Biochemist: Here are the two sequences, the target first and the nanobody second.

Target, an NTP-binding protein from Gammaproteobacteria, possibly a single domain of it: MNGQFRAFEVRRNDPQTIAVVGDIDVHSVLLARREGEALLCEMEKACEVDLIDLGQAGSVVMSMLLCWMRLANAKSVELSIVNAPQRFSELCRASGLDRVLFGKRR

Starting design, numbered sequentially along the chain: QVQLQESGGGLVQPGGSLRLSCAASGSIYSILRSGWYRQTPGNQRELVATINSEGRLNYADSLKGRFTISRENAENTVYLQMNSLKPEDTAIYYCKYVIINTLGNTRLYWGQGTQVTVSS

Structure prediction before any mutation:
């Protein structure tokens, strides 16, 4: 069932960028999380998580990103979430997670 | 909106030097990281060098000692000094910025690419 009918993709766009593409829900988030963790384990010093093509995403995607941030911190990799769609950024803010996820400095 | 302006590429003989520049302008609150990547036809883009907001440097291991990244904070410009150039350094060089804009959103920007050709 997995793979052929996935509504999402987690891929390496460049040596320091993980792209999260498409729709991630409660049924797909564990697979997406594991794929991102595998890529992150190959990265050093810094990683951008690019959400420009993120589709439908709820709180489980916030949890996934927090897991990636914990892994990055354990590896001393500076992880930044970039290009978040406004709808997702607003969801994160409503959940009280915008400072944690987006690194705002004020 | 943020715009990137790259310059400094071109044709150079083996052993020569080039200095690439990439200036960011527009609605910039702060720059979290900037740097350089390169790509040859048929291959994935590879890291050259980056510098973060605290001045921490990251170089591809194979390029240490020949390439130096630096920045001019007052002009939001990052530079790549490339010395002792070899034919294998021939590639399109792209600058990349990670920027918090004046609306508080964190965005990733790529330059259009600058050709560097090392040929005798």
């Amino acid at each position: 069932m997995n793979g052929q009918f996935r509504a999402f993709e987690v891929r390496r766009n460049d040596p320091q960028t993980i792209a999260v593409v498409g729709d991630i829900d409660v049924h797909s988030v564990l697979l997406a999380r594991r794929e991102g963790e595998a890529l992150l384990c190959e990265m050093e010093k810094a990683c951008e998580v690019d959400l420009i093509d993120l589709g439908q995403a709820g709180s489980v995607v916030m949890s996934m990103l927090l897991c990636w941030m914990r892994l990055a911190n354990a590896k001393s990799v500076e992880l930044s979430i970039v290009n978040a769609p406004q709808r997702f950024s607003e969801l994160c803010r409503a959940s009280g997670l915008d400072r944690v996820l987006f690194g705002k400095r004020r | 909106q943020v715009q990137l302006q790259e310059s400094g590429g071109g044709l150079v003989q083996p052993g020569g030097s080039l200095r690439l520049s990439c200036a960011a302008s527009g609605s910039i609150y702060s720059i979290l990281r900037s740097g350089w990547y390169r790509q040859t036809p048929g291959n994935q883009r590879e890291l050259v060098a980056t510098i973060n907001s605290e001045g921490r440097l990251n170089y591809a291991d194979s390029l240490k000692g020949r390439f130096t990244i630096s920045r001019e904070n007052a002009e939001n410009t990052v530079y790549l000094q490339m010395n002792s150039l070899k034919p294998e350094d021939t590639a399109i060089y792209y600058c990349k910025y990670v920027i918090i804009n004046t609306l508080g959103n964190t965005r990733l920007y790529w330059g259009q690419g600058t050709q560097v050709t090392v040929s005798s």

Where does the nanobody sit?

Structural biologist: Mostly on target strands and the loops beside them. Binder Arg33, in CDR1, forms salt bridges with target Glu48 and Glu78. Lys96, in CDR3, does so with target Asp14 and Glu48. Leu108, also in CDR3, packs on target Glu48 and Val82, while CDR2 lies near target Lys45. All of this is computed: the structures and the verdicts on each edit come from prediction, not from a bench measurement.

Biochemist: Start with CDR3. Is binding better after L108W, or not?

Structural biologist: Not. It's predicted to be far worse, so the starting sequence remains the working design. Leu108 packs on target Glu48 and Val82, and its backbone hydrogen-bonds to target Asn83. With Trp108 the model finds no placement it trusts, so no new contacts can be read. The larger ring system may simply be too big for Leu108's place.

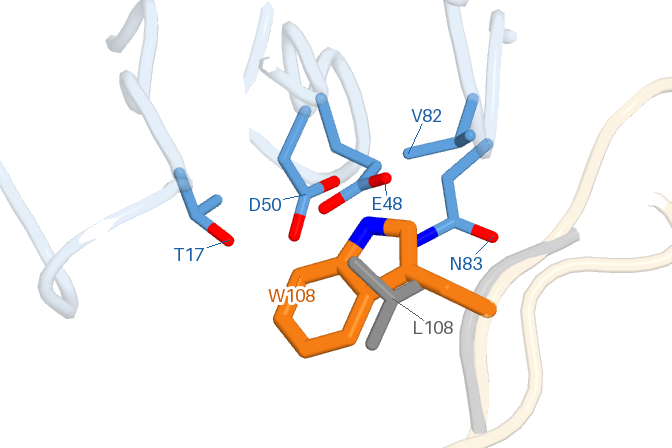
Close-up of L108W laid onto the earlier design's pose, old side chain gray, new one orange, and target residues Thr17, Glu48, Asp50, Val82 and Asn83 blue. In every panel, a dashed line is a polar contact in that particular model; the description keeps to bonds found in a majority of the models.

Biochemist: What happens to binding of the target when the binder carries R33Y/L108H, one edit in CDR1 and one in CDR3?

Structural biologist: Binding probably deteriorates, and by a lot; the working design stands. Arg33 packs on target Ala46 and pairs with target Glu48 and Glu78. Tyrosine brings no positive charge to those glutamates, a plausible reason for the drop. But Leu108 changes too, and the complex is not predicted reliably, so the blame can't be divided.

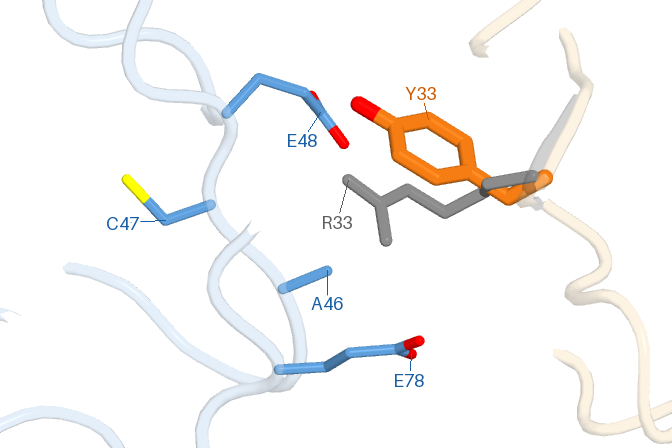
Close-up of R33Y laid onto the earlier design's pose, with target residues Ala46, Cys47, Glu48 and Glu78.

Biochemist: Suppose someone swapped in L57Y/K96R, in CDR2 and CDR3. Would that be an upgrade for binding?

Structural biologist: No, a large downgrade by prediction, and it is not kept. Leu57 has no steady target contact here. Lys96 has several: salt bridges with target Asp14 and Glu48, and a hydrogen bond to target Thr17. Arginine keeps the positive charge but is bulkier, which may not suit this spot. The new pose is too uncertain to show which edit does the harm.

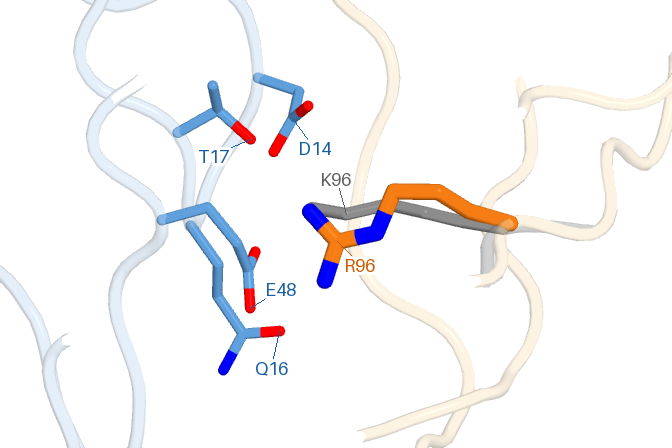
Close-up of K96R laid onto the earlier design's pose, with target residues Asp14, Gln16, Thr17 and Glu48.

Biochemist: Would you expect S30G/N58E, in CDR1 and CDR2, to loosen this binder's hold on the target?

Structural biologist: No, the prediction is that it tightens it, and this mutant becomes the working design. Asn58 packs on target Lys45; Glu58 still does, and adds a hydrogen bond to target Gln16. A negative charge beside that lysine is a reasonable fit. Arg33 also gains a bond to Gln16 but gives up its salt bridge with target Glu78. Position 30 touches nothing steadily before or after, though its share of the gain isn't isolated.

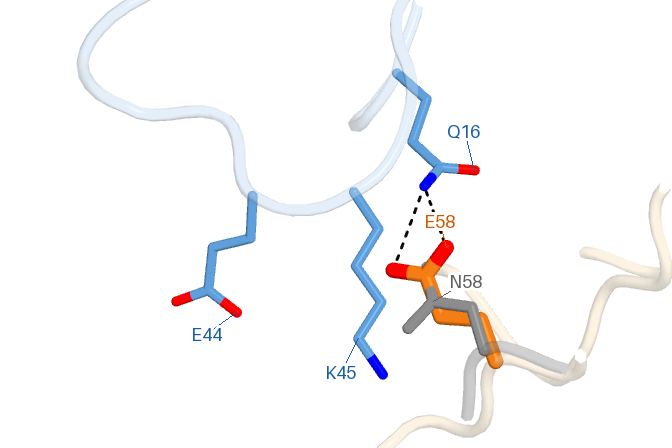
Close-up of N58E, with target residues Gln16, Glu44 and Lys45.

Biochemist: Back to CDR3, with two neighbours changed nearly side by side. Is binding better after T106L/L108Q, or not?

Structural biologist: Not. It's much worse in the prediction, so the S30G/N58E design carries on. Thr106 and target Asn83 are joined backbone to backbone, and Leu108 packs on target Glu48 and Val82. Glutamine puts a polar side chain where a greasy one meets Val82, which may be costly. The mutant's own pose can't be trusted, and the two edits can't be separated.

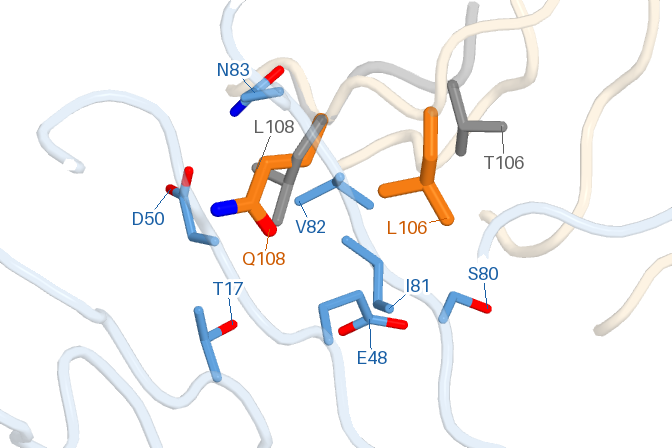
Close-up of T106L and L108Q laid onto the earlier design's pose, with target residues Thr17, Glu48, Asp50, Ser80, Ile81, Val82 and Asn83.

Biochemist: What happens to binding of the target when the binder carries Y29S/N105Y, in CDR1 and CDR3?

Structural biologist: Binding probably improves, and both edits enter the working design. The contacts don't explain why. In the design being edited, neither Tyr29 nor Asn105 holds the target steadily, and neither do Ser29 and Tyr105. The pair is better together; which edit matters is open.

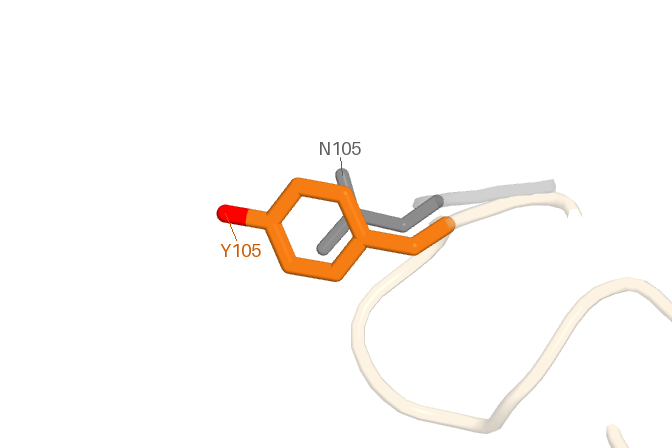
Close-up of N105Y, where no target residue is close enough to be drawn.

Biochemist: Suppose someone swapped in I100T, in CDR3. Would that be an upgrade for binding?

Structural biologist: Yes, a predicted upgrade, and it joins the working design. Neither Ile100 nor Thr100 makes a steady contact with the target. What changes is elsewhere: the side chain of Arg56, in CDR2, now hydrogen-bonds to the backbone of target Ser76. That could contribute, but nothing in the contacts links it directly to position 100.

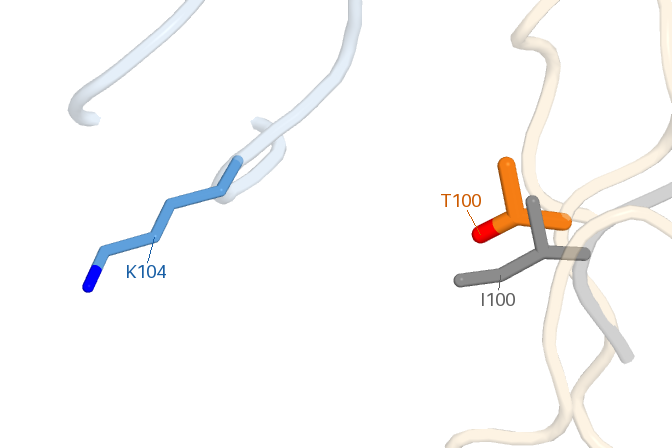
Close-up of I100T, with target residue Lys104.

Biochemist: Would you expect E58D/Y105R, in CDR2 and CDR3, to loosen this binder's hold on the target?

Structural biologist: Yes, it loosens badly in the prediction, so the design with I100T stays in place. Glu58 bonds to target Gln16 and packs on target Lys45, despite sitting near the like charge of target Glu44. Aspartate has the same charge on a shorter side chain, so it may reach less well. Tyr105 only grazes target Gln86 and Ser89. With no dependable pose for the mutant, neither edit can be singled out.

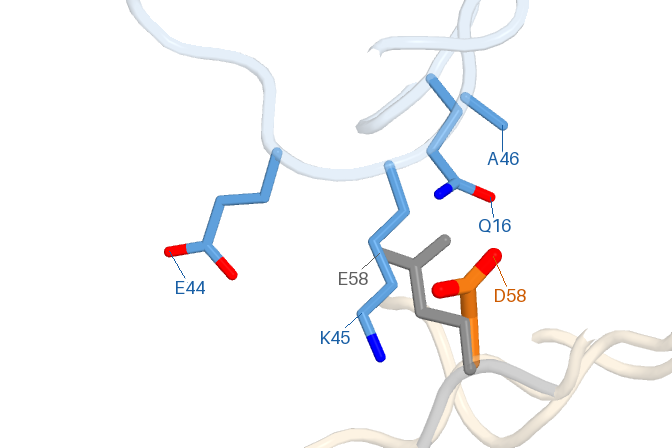
Close-up of E58D laid onto the earlier design's pose, with target residues Gln16, Glu44, Lys45 and Ala46.

Biochemist: A single edit in CDR1 next. Is binding better after L32Y, or not?

Structural biologist: Not. It's predicted to be worse, and Leu32 is retained. Leucine lightly touches target Glu78 and Ser80. Tyrosine keeps a light touch on Ser80 and reaches target Phe102, Gly103 and Lys104 just as faintly. Meanwhile the backbone hydrogen bond from Leu57 to target Lys45 disappears. The bulkier ring may disturb the fit without earning a firm contact.

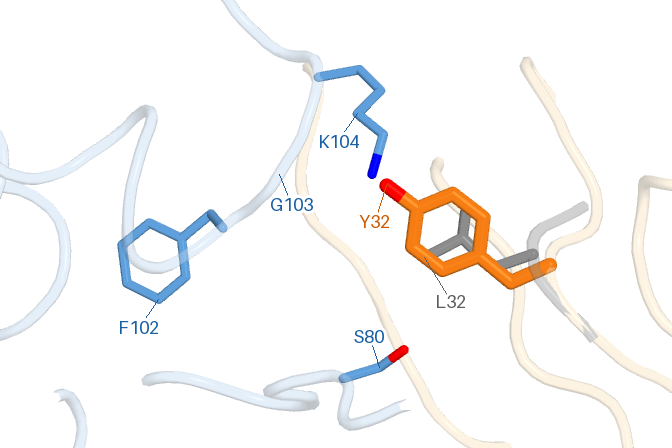
Close-up of L32Y, with target residues Ser80, Phe102, Gly103 and Lys104.

Biochemist: What happens to binding of the target when the binder carries R33K/L57R, in CDR1 and CDR2?

Structural biologist: Binding probably deteriorates severely; the working design is unchanged. Lys33 keeps the hydrogen bond to target Gln16 and the salt bridge with target Glu48, but not the packing on target Ala46. Arg57 loses the backbone bond to target Lys45. Asn52's bond to target Glu78 and Arg56's contacts with Lys45 and Ser76 go as well. Placing another positive charge near Lys45 looks unhelpful, though the two edits remain entangled.

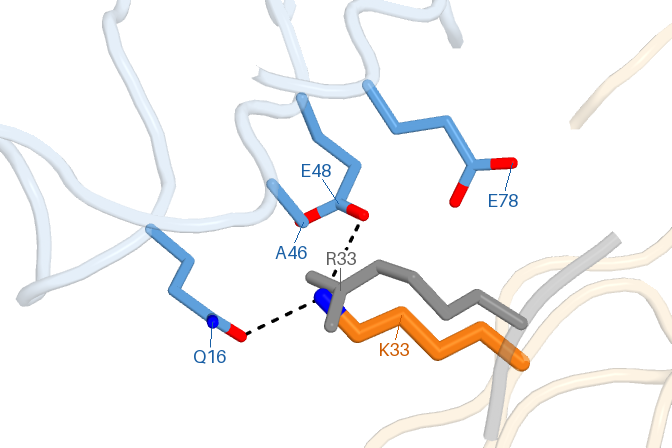
Close-up of R33K, with target residues Gln16, Ala46, Glu48 and Glu78.

Biochemist: Suppose someone swapped in L57F/G104F, in CDR2 and CDR3. Would that be an upgrade for binding?

Structural biologist: No, a downgrade by prediction, and neither edit is adopted. Phe57 only brushes target Lys45, without Leu57's backbone bond, and Phe104 only brushes target Asp98. Thr106 gains packing on target Val82, but Arg56 loses its contacts with Lys45 and Ser76. The two large aromatic rings seem to bring little in return, though their separate effects are unknown.

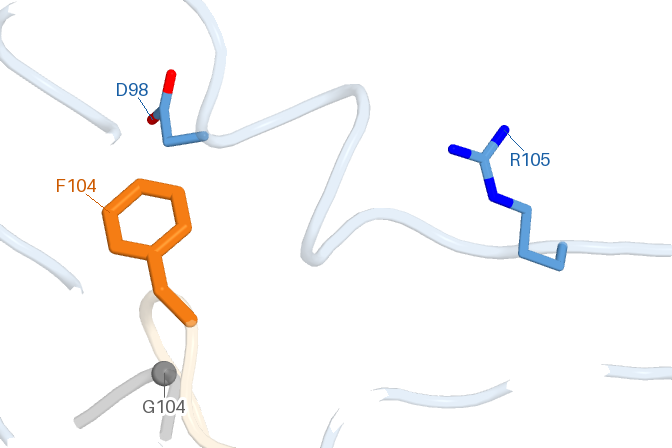
Close-up of G104F, with target residues Asp98 and Arg105.

Biochemist: Would you expect G104D/L108F, both in CDR3, to loosen this binder's hold on the target?

Structural biologist: Yes, it loosens greatly in the prediction, and the working design keeps Gly104 and Leu108. The glycine has no steady target contact. Leu108 has its packing on target Glu48 and Val82 and its backbone bond to target Asn83. Phenylalanine is also greasy but bulkier, so size may be a problem. The model doesn't commit to a pose, and Asp104 could share the blame.

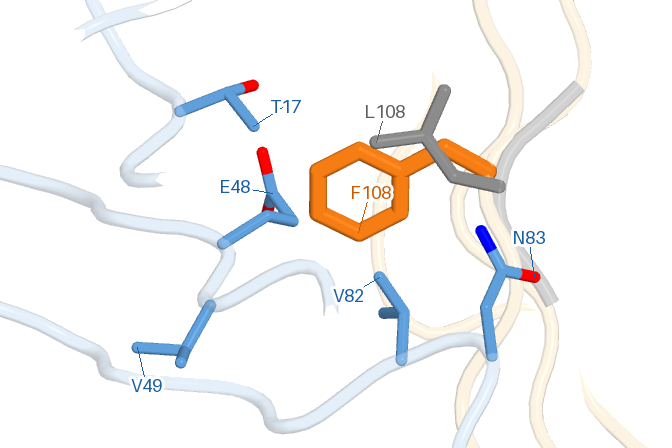
Close-up of L108F laid onto the earlier design's pose, with target residues Thr17, Glu48, Val49, Val82 and Asn83.

Biochemist: Return to position 32 in CDR1. Is binding better after L32M, or not?

Structural biologist: Not better; the prediction is essentially unchanged, so Leu32 stays. Met32 makes the same light touches on target Glu78 and Ser80. Both side chains are flexible and largely nonpolar, which fits their near equivalence.

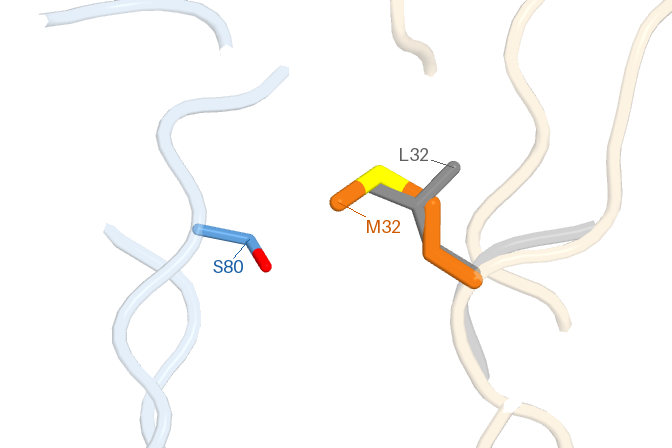
Close-up of L32M, with target residue Ser80.

Biochemist: What happens to binding of the target when the binder carries L32M/R33G, both in CDR1?

Structural biologist: Binding probably deteriorates sharply, and the mutant is dropped. Met32 now packs on target Lys104, but Gly33 has no side chain to replace Arg33's links to target Gln16, Ala46 and Glu48. Arg56 loses its contacts with target Lys45 and Ser76, and Lys96 its salt bridge with target Asp14. Since L32M alone is neutral, losing the arginine is the likelier cause.

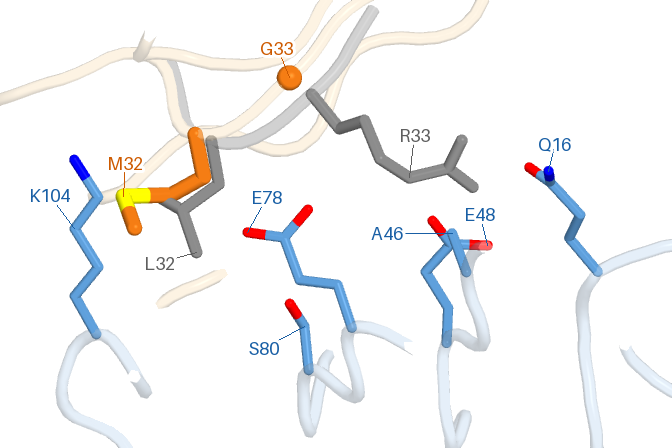
Close-up of R33G and L32M, with target residues Gln16, Ala46, Glu48, Glu78, Ser80 and Lys104.

Biochemist: Suppose someone swapped in R33G/E58W, in CDR1 and CDR2. Would that be an upgrade for binding?

Structural biologist: No, a large downgrade is predicted, and the working design holds. The nanobody settles in a different pose. Gly33 makes no steady contact, while Trp58 packs on target Asn13 and its side chain hydrogen-bonds to that residue's backbone. Both edits remove a charged side chain, which may undo the original docking, but their effects can't be told apart.

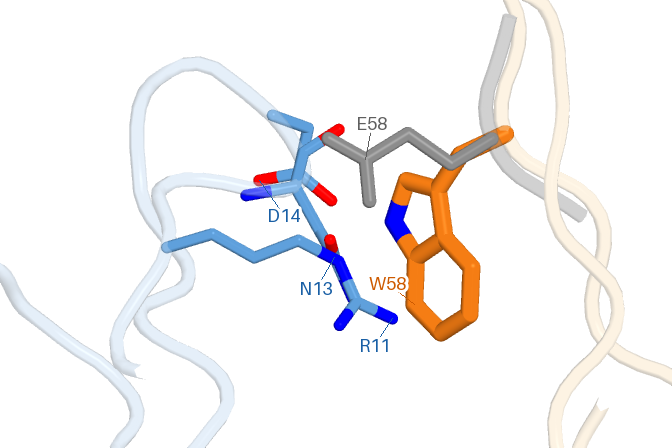
Close-up of E58W, the old binder laid onto the new pose, with target residues Arg11, Asn13 and Asp14.

Biochemist: Would you expect L32V, in CDR1, to loosen this binder's hold on the target?

Structural biologist: No, the predicted hold is about the same, and Leu32 is kept. Valine still lightly touches target Ser80, though no longer Glu78. The smaller nonpolar side chain appears to be tolerated because so little rests on this position.

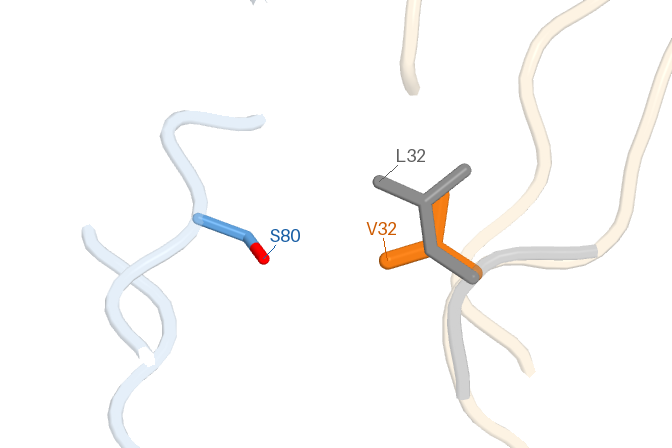
Close-up of L32V, with target residue Ser80.

Biochemist: Now two acids in CDR2, each shortened. Is binding better after E54D/E58D, or not?

Structural biologist: Not. It's worse by prediction, so both glutamates remain. Asp58 packs on target Lys45 and forms a salt bridge with it, yet loses Glu58's hydrogen bond to target Gln16. Asn52 loses its bond to target Glu78, and Arg56 its contacts with Lys45 and Ser76. The shorter acid may give up more than the salt bridge returns. Position 54 has no steady contact either way, but its effect isn't isolated.

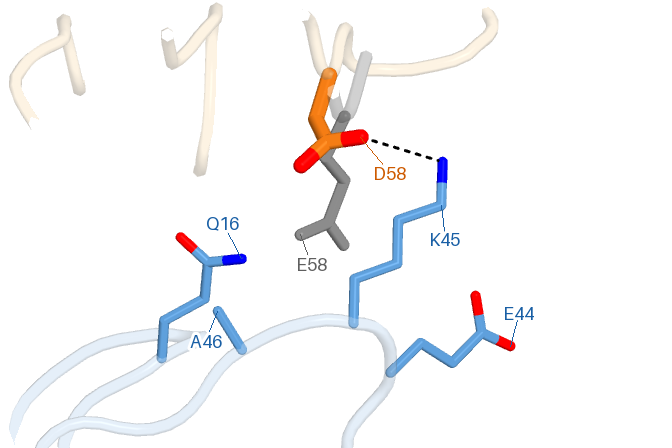
Close-up of E58D, with target residues Gln16, Glu44, Lys45 and Ala46.

Biochemist: What happens to binding of the target when the binder carries N52I/Y105A, in CDR2 and CDR3?

Structural biologist: Binding probably deteriorates, and the working design is untouched. Ile52 packs on target Lys45, Ala46 and Glu78, but Asn52's hydrogen bond to Glu78 is gone. Arg33 turns to Glu78 with a new salt bridge, losing its bond to target Gln16. Lys96 loses its salt bridge with target Asp14, and Arg56 its packing on Lys45. A nonpolar side chain is a doubtful match for these charged neighbours, though losing Tyr105's faint touches may also count.

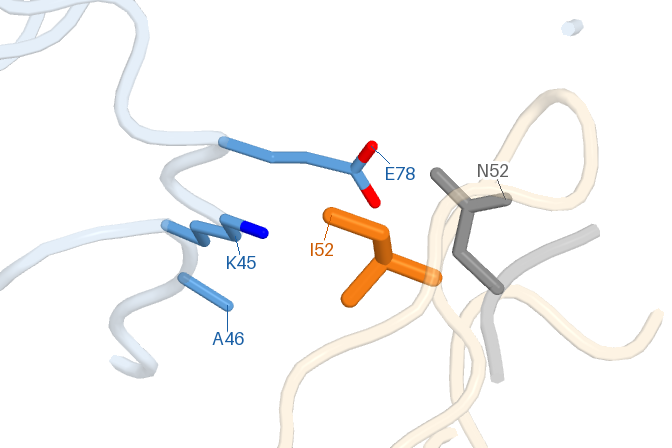
Close-up of N52I, with target residues Lys45, Ala46 and Glu78.

Biochemist: Suppose someone swapped in R33H/G104D, in CDR1 and CDR3. Would that be an upgrade for binding?

Structural biologist: No, a large downgrade in the prediction, so this mutant is set aside too. His33 keeps only a hydrogen bond to target Glu48. Asp104 comes lightly near target Lys104 and Arg106, but Lys96 loses its links to target Asp14 and Thr17. Histidine is smaller than arginine and usually less charged, which may explain part of the loss; Asp104's part is unclear.

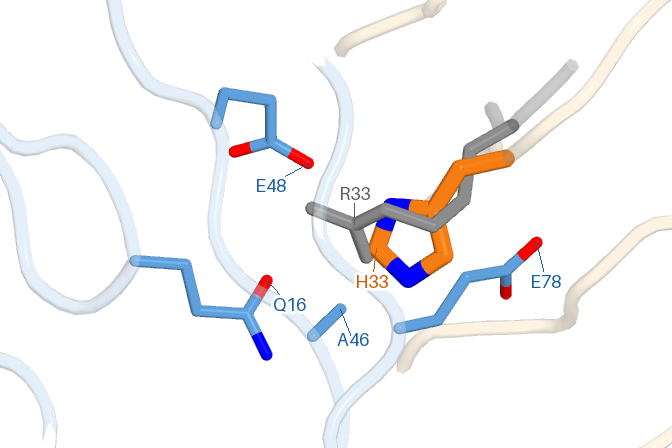
Close-up of R33H, with target residues Gln16, Ala46, Glu48 and Glu78.

Biochemist: Which design is best overall, then?

Structural biologist: The one carrying S30G, N58E, Y29S, N105Y and I100T. It is predicted to bind far better than the start, with a confidently modelled interface.

Final design: QVQLQESGGGLVQPGGSLRLSCAASGSISGILRSGWYRQTPGNQRELVATINSEGRLEYADSLKGRFTISRENAENTVYLQMNSLKPEDTAIYYCKYVITNTLGYTRLYWGQGTQVTVSS

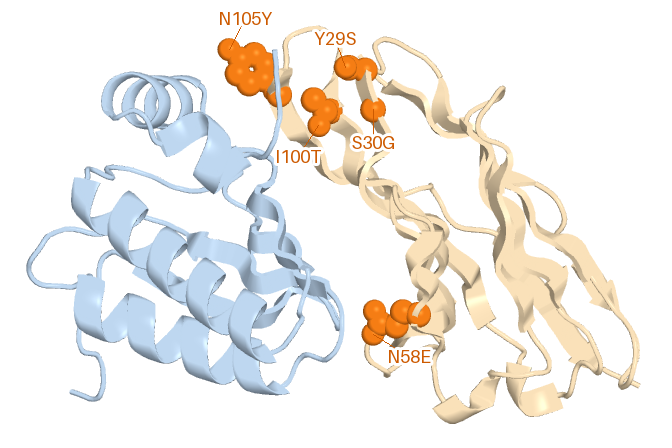
The whole final complex, target pale blue and binder pale orange, with the side chains that differ from the start as orange spheres.

Biochemist: What does this target want from a binder?

Structural biologist: The predictions favor positive charge facing its acidic patch. Arg33 serves target Glu48, Gln16 and Ala46, and every replacement tried there comes out far worse, even lysine, though always alongside another edit. Lys96 serves Asp14, Glu48 and Thr17; its one replacement, arginine, also fails in company.

At position 108, keep leucine against target Val82 and Glu48. Tryptophan fails alone, and phenylalanine, histidine and glutamine fail in pairs.

Near target Lys45 and Gln16, favor glutamate at position 58. Aspartate and tryptophan fare worse in combinations. Asn52 and Leu57 also look worth keeping, with the same caution about paired edits.

Position 32 accepts leucine, methionine or valine, but not tyrosine. Away from firm contacts, I100T helps by itself, while the gain from Y29S/N105Y belongs to the pair. So avoid bulk at 108, avoid giving up the charge at 33, and don't assume that a residue without visible contacts has no effect.